A nanobody against an actinomycete acyl carrier protein

A glutamate on a helix, with a phenylalanine and leucines for neighbours, marked this site on an acyl carrier protein from Actinomycetes. Nothing was measured at the bench: all structures and outcomes here were computed predictions.

Target sequence: MWDAQFEDILRGFLPFIEPDEELGADASLRDLGLDSLGTVELLALLEGTYGVRFVDDALTMETFATPATLWKTLTQMT

Starting nanobody, the first incumbent (best design so far): QVQLQESGGGLVQAGGSLRLSCAASGSVNSRSRMGWYRQAPGKQREFVAISTSSVNYEAGSVKGRFTISRDNAKNTVYLQMNSLEPEDTAVYYCNVLARGGRYWGQGTQVTVSA

The predicted pose of the binder on its target:
Amino acid sequence: MWDAQFEDILRGFLPFIEPDEELGADASLRDLGLDSLGTVELLALLEGTYGVRFVDDALTMETFATPATLWKTLTQMT
Amino acid sequence: QVQLQESGGGLVQAGGSLRLSCAASGSVNSRSRMGWYRQAPGKQREFVAISTSSVNYEAGSVKGRFTISRDNAKNTVYLQMNSLEPEDTAVYYCNVLARGGRYWGQGTQVTVSA
Repeated sequence: MWDAQFEDILRGFLPFIEPDEELGADASLRDLGLDSLGTVELLALLEGTYGVRFVDDALTMETFATPATLWKTLTQMT
Repeated sequence: QVQLQESGGGLVQAGGSLRLSCAASGSVNSRSRMGWYRQAPGKQREFVAISTSSVNYEAGSVKGRFTISRDNAKNTVYLQMNSLEPEDTAVYYCNVLARGGRYWGQGTQVTVSA
């Protein structure tokens, strides 16, 4: 489970999710429209918002695969 | 489909200010991520700022000088550029993530003279 700010931020980078659609923990972020440019933007926004820095070990394909994996990685650095 | 119209560019002396506007129409809403990129001649396109429904972020190279804001009633994003330097000279592009994917504006020229 992630906080409301994380979900609000993340939804802004998912153009294919409907406004009332539930954001599932195992949903594919790529299938919901997160692209490579969006990933870079999302990374920068999360670093600034949560006061963290994603290091090379955190920057894997798995990290940005789903909301759950992204949230897990984010909270491990905070 | 989304249409973007940028405005507010121009020629300004160093130390001056400009405010860019980008009005979006079509399939945009208050959660659509809206932002600004810039590209100087011979250089790669550079991230400048983004706005989501709850959080704004300006790139470190412009932090403290540029401020992004948005008016959701008008689906418009603004970039307030203060303390402009010649290095800020570039074409500034509005960029929106909305239904159907990523959309780019035509660009507006900002030229900062010494």

Every change was made in the binder, and numbering runs sequentially along each chain rather than by an antibody scheme.

1. R99K changed a CDR3 arginine that formed a salt bridge with target E18. If tested, this variant would be expected to come out about level with the incumbent. The lysine only grazed target P15 and E18, which suggested that the bridge contributed little. R99 stayed.

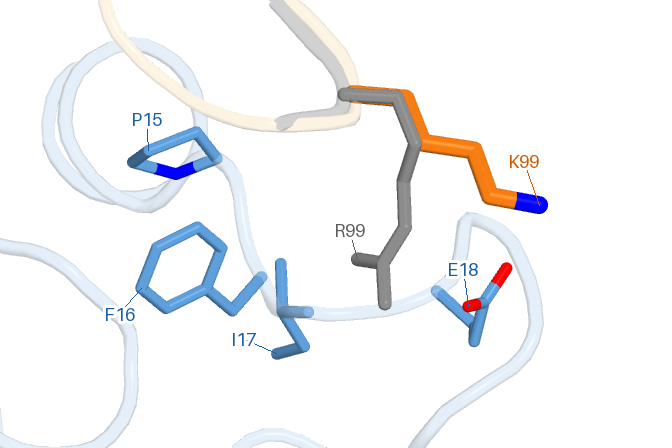
R99K near target P15, F16 and E18, with the old side chain gray, the new one orange and target residues blue. Only one of the repeated predictions is pictured each time, with dashes for its possible hydrogen bonds; the discussion ignores those that don't recur across predictions.

2. Y57M+G101Y changed a CDR2 tyrosine resting on target A44 and L45, and a CDR3 glycine that brushed target P15 and F16. Introduced together, they severely impaired predicted binding. No reliable binding position emerged. Losing the ring or crowding the glycine's place might have been responsible, but the pair could not be separated.

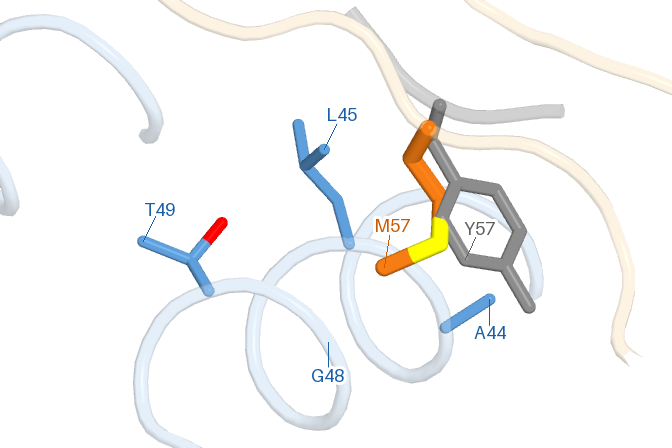
Y57M beside target A44, L45, G48 and T49.

3. N95D changed a CDR3 asparagine that lay just within reach of target E41. Put simply, the binder was predicted to stick much more tightly, and this variant became the incumbent. D95 put a negative charge near E41, normally a penalty. Elsewhere, binder R33 gained a backbone-to-backbone hydrogen bond with target G12, binder F47 met E41, and binder L97 reached target P15. The aspartate may have helped indirectly, perhaps by organizing the binder's own arginines.

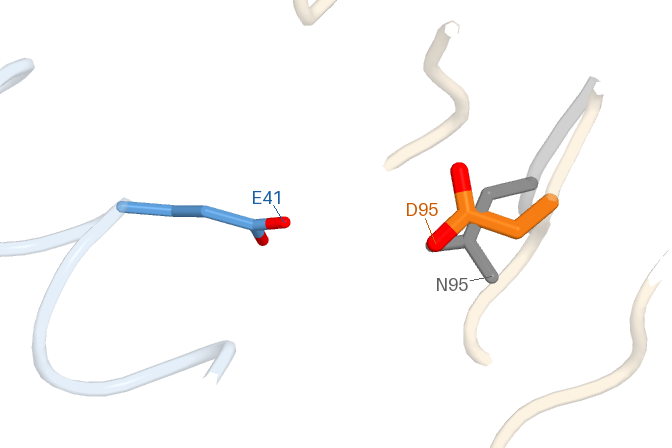
N95D beside target E41.

4. S32N changed a CDR1 serine in marginal contact with target G12. The variant was predicted to bind about as strongly as the incumbent. The asparagine was equally peripheral, apparently finding no partner for its amide, and S32 stayed.

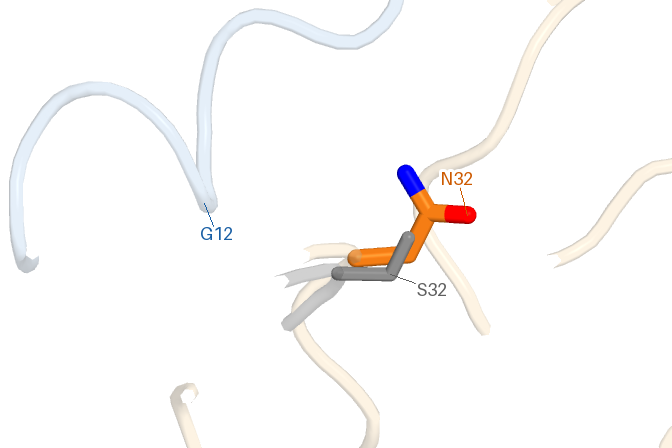
S32N beside target G12.

5. R33M changed a CDR1 arginine that hydrogen-bonded to the backbone of target G12, lay against F13 and paired with E41. In a test, the variant would be expected to fall behind the incumbent. Methionine kept the G12 and F13 contacts but could not form the salt bridge, and binder Y37 and F47 lost their packing on E41. The positive charge was probably what was missed.

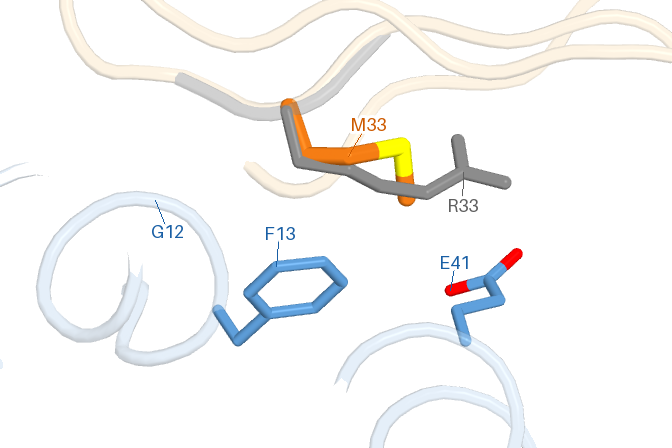
R33M among target G12, F13 and E41.

6. Y57V replaced the tyrosine, which in this incumbent leaned on target A44. The change impaired modelled binding. Valine touched target L45 instead, while binder F47 came away from target E41 and binder L97 from target P15. A short, branched side chain may have supported this edge of the interface less well.

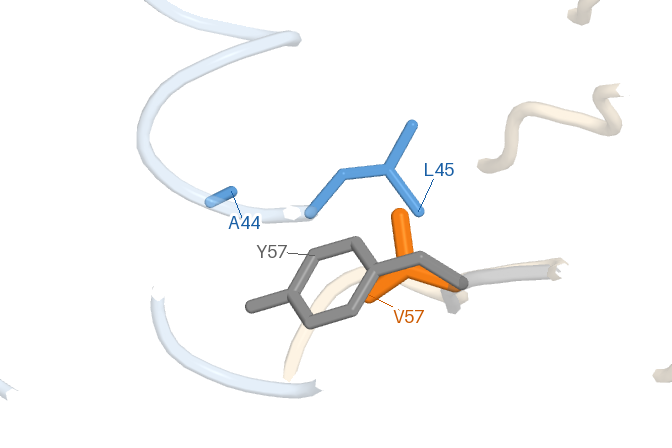
Y57V beside target A44 and L45.

7. L97E changed a CDR3 leucine nestled against target F13 and P15. The binder was predicted to stick far less tightly. The variant had no dependable placement on the target, plausibly because a carboxylate is costly to bury against a nonpolar patch.

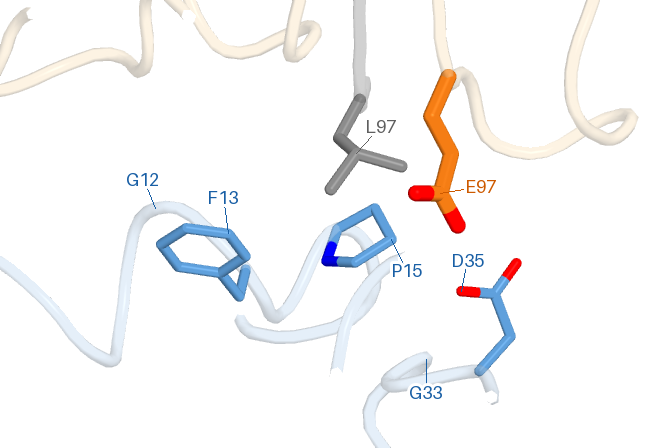
L97E near target G12, F13, P15 and D35.

8. Y57F removed the hydroxyl from the ring lying on target A44. Computed binding was about as strong as the incumbent's. Phenylalanine covered target A44 and L45, so the hydroxyl appeared dispensable. Y57 stayed.

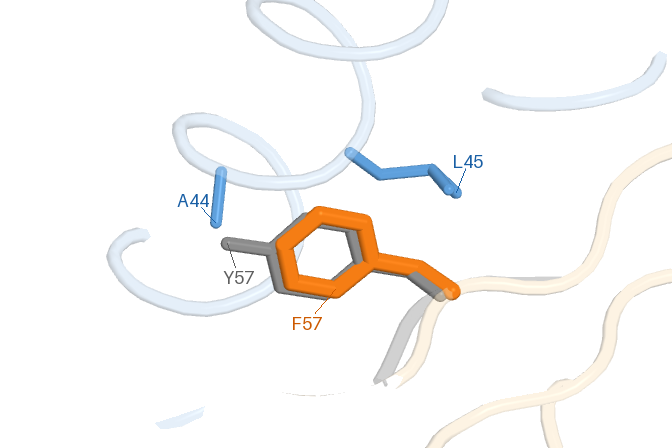
Y57F beside target A44 and L45.

9. V55G removed a CDR2 side chain that rested against target I9 and L45. If tested, the variant should roughly tie with the incumbent, by prediction. Glycine scarcely reached L45, binder S53 lost its hydrogen bond to target D8, and binder W104 left target L37. Binder S54, however, gained a backbone hydrogen bond to target Q5, so a shift in the loop may have offset the losses. V55 stayed.

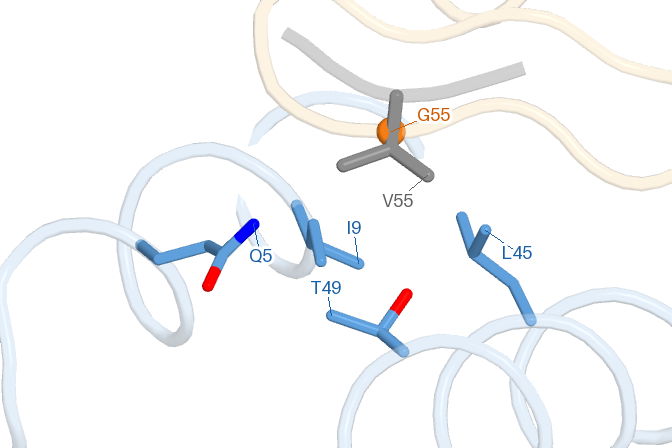
V55G near target Q5, I9, L45 and T49.

10. N56S changed a CDR2 asparagine that skimmed target L45. Once introduced, it improved predicted binding, and the variant became the incumbent. Serine touched L45 just as lightly, so the contacts did not explain the gain.

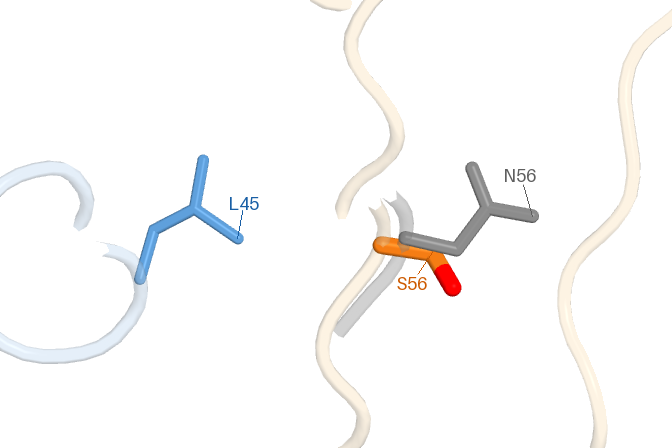
N56S beside target L45.

11. S32N+Y57V changed the serine near target G12 and the tyrosine now lying across target A44 and L45. In short, the modelled binder held on less tightly. N32 stayed marginal and V57 reached both A44 and L45, but binder F47 again lost target E41. The earlier single changes pointed to the valine as the likelier cause.

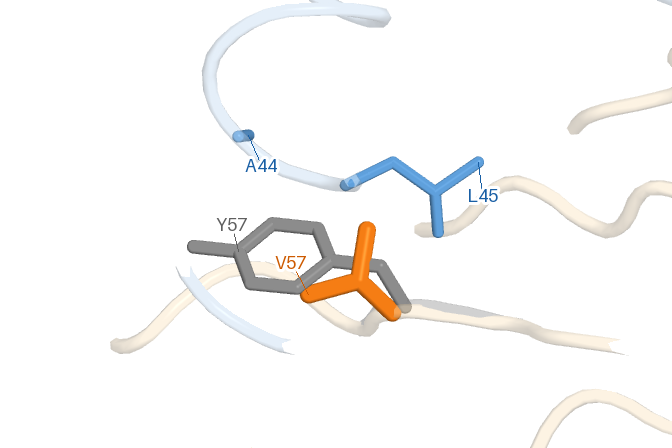
Y57V beside target A44 and L45.

12. S32N+V55I changed the same serine near target G12, along with the valine against target I9 and L45. The variant was predicted to bind less strongly than the incumbent. N32 brushed target G12 and P15, and I55 kept the valine's partners, but binder R31 lost its salt bridge to target D8. Since glycine had been tolerated at 55, added bulk there was a possible cause, though V55I was never tried alone.

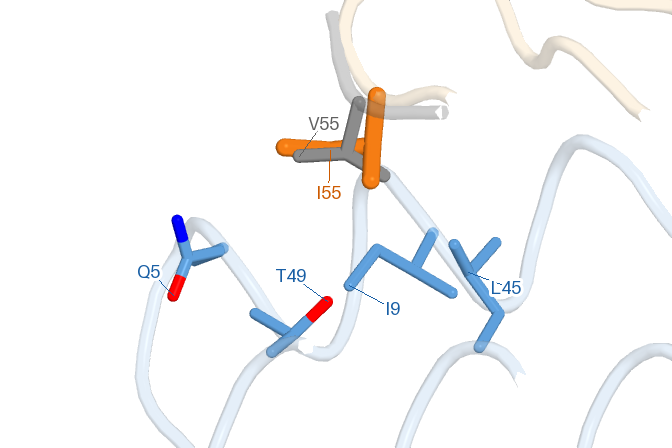
V55I near target Q5, I9, L45 and T49.

13. R31S+S53V changed a CDR1 arginine that paired with target D8 while lying against the like-charged R11, and a CDR2 serine then only grazing D8. A test would be expected to place the variant about even with the incumbent. S31 brushed target R11 and G12, V53 made no lasting contact, and binder S54 lost its hydrogen bond to D8. Relief from repulsion by R11 may have balanced the lost bonds. Neither change was kept.

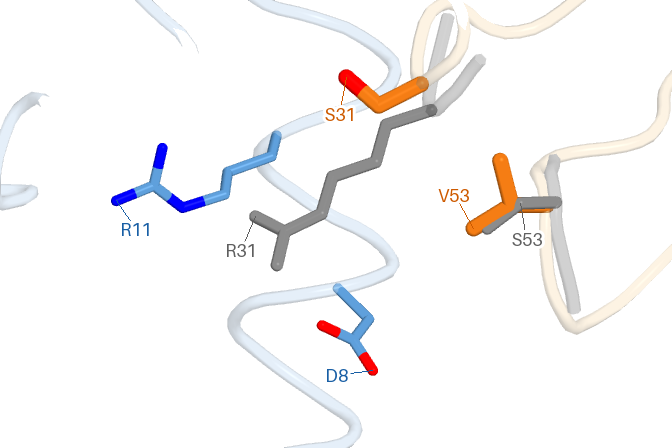
R31S+S53V near target D8 and R11.

14. I50L+Y57R changed a CDR2 isoleucine set against target F13, E41 and L45, and the tyrosine over target A44 and L45. Together they improved predicted binding, giving a new incumbent. Both new residues kept the old partners, while binder Y37 stopped packing on target L37 and binder F47 on E41. Leucine may have fitted better, or arginine's long chain may have stood in for the ring while its charge suited an acidic target. Neither could be credited alone.

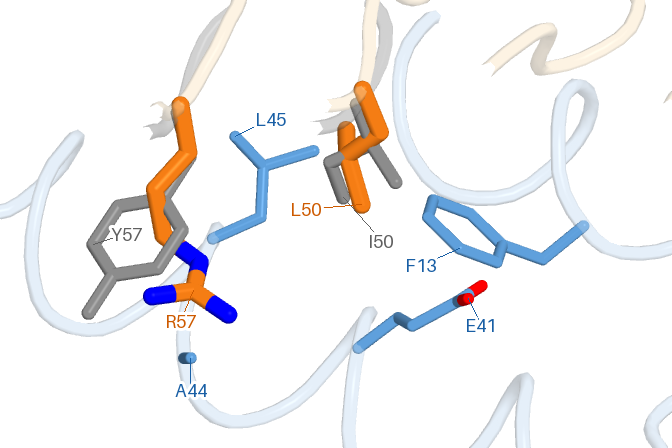
I50L+Y57R against target F13, E41, A44 and L45.

15. R102Q changed a CDR3 arginine that formed salt bridges with target D35 and E41 and lay along L37. Put simply, predicted binding became far weaker. No trustworthy complex emerged. Glutamine can form hydrogen bonds, but it probably could not replace a charge shared between two carboxylates.

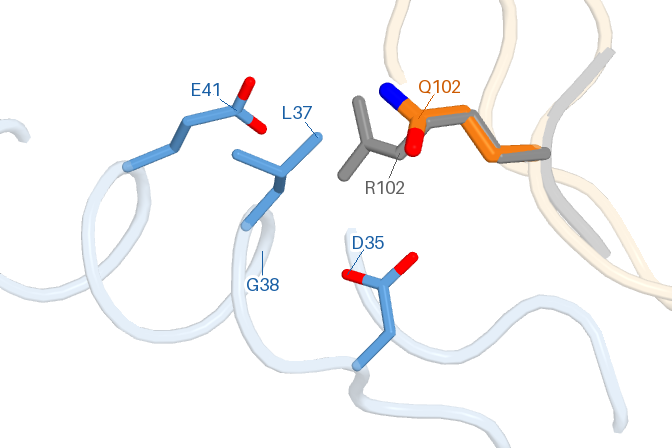
R102Q, overlaid on the earlier design's pose, near target D35, L37, G38 and E41.

16. R102S put a small polar residue in place of that arginine, the partner of target D35, E41 and L37. This variant was predicted to bind far less strongly than the incumbent, and it too lacked a convincing placement. With both neutral replacements faring so poorly, arginine's charge and reach seemed to be required.

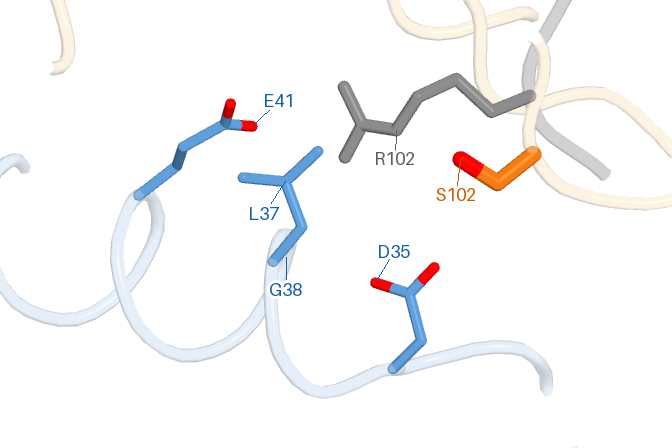
R102S near target D35, L37, G38 and E41.

The best design overall was variant 14, carrying I50L+N56S+Y57R+N95D. It was predicted to bind far better than the starting nanobody, with a confidently modelled interface.

Final sequence: QVQLQESGGGLVQAGGSLRLSCAASGSVNSRSRMGWYRQAPGKQREFVALSTSSVSREAGSVKGRFTISRDNAKNTVYLQMNSLEPEDTAVYYCDVLARGGRYWGQGTQVTVSA

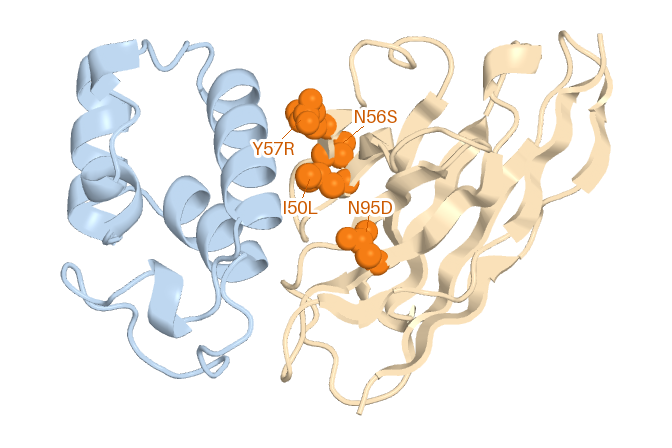
The final complex, with the target pale blue, the binder pale orange and side chains that differ from the start as orange spheres.

The predictions favored positive charge facing the target's acids: binder R102 spanning D35 and E41, and binder R33 pairing with E41. They also favored nonpolar cover for the neighbouring surface, with binder L97 on target F13 and P15, and binder L50 on target F13 and L45. Over target A44 and L45, binder position 57 did well with an aromatic ring, or with arginine alongside L50. Aspartate at binder position 95 and serine at 56 were preferred for reasons their direct contacts left unexplained, while the bonds to target D8 and E18 looked more negotiable. The predictions argued against neutral residues at binder positions 33 and 102, an acid at 97, valine at 57 and, less certainly, extra bulk at 55.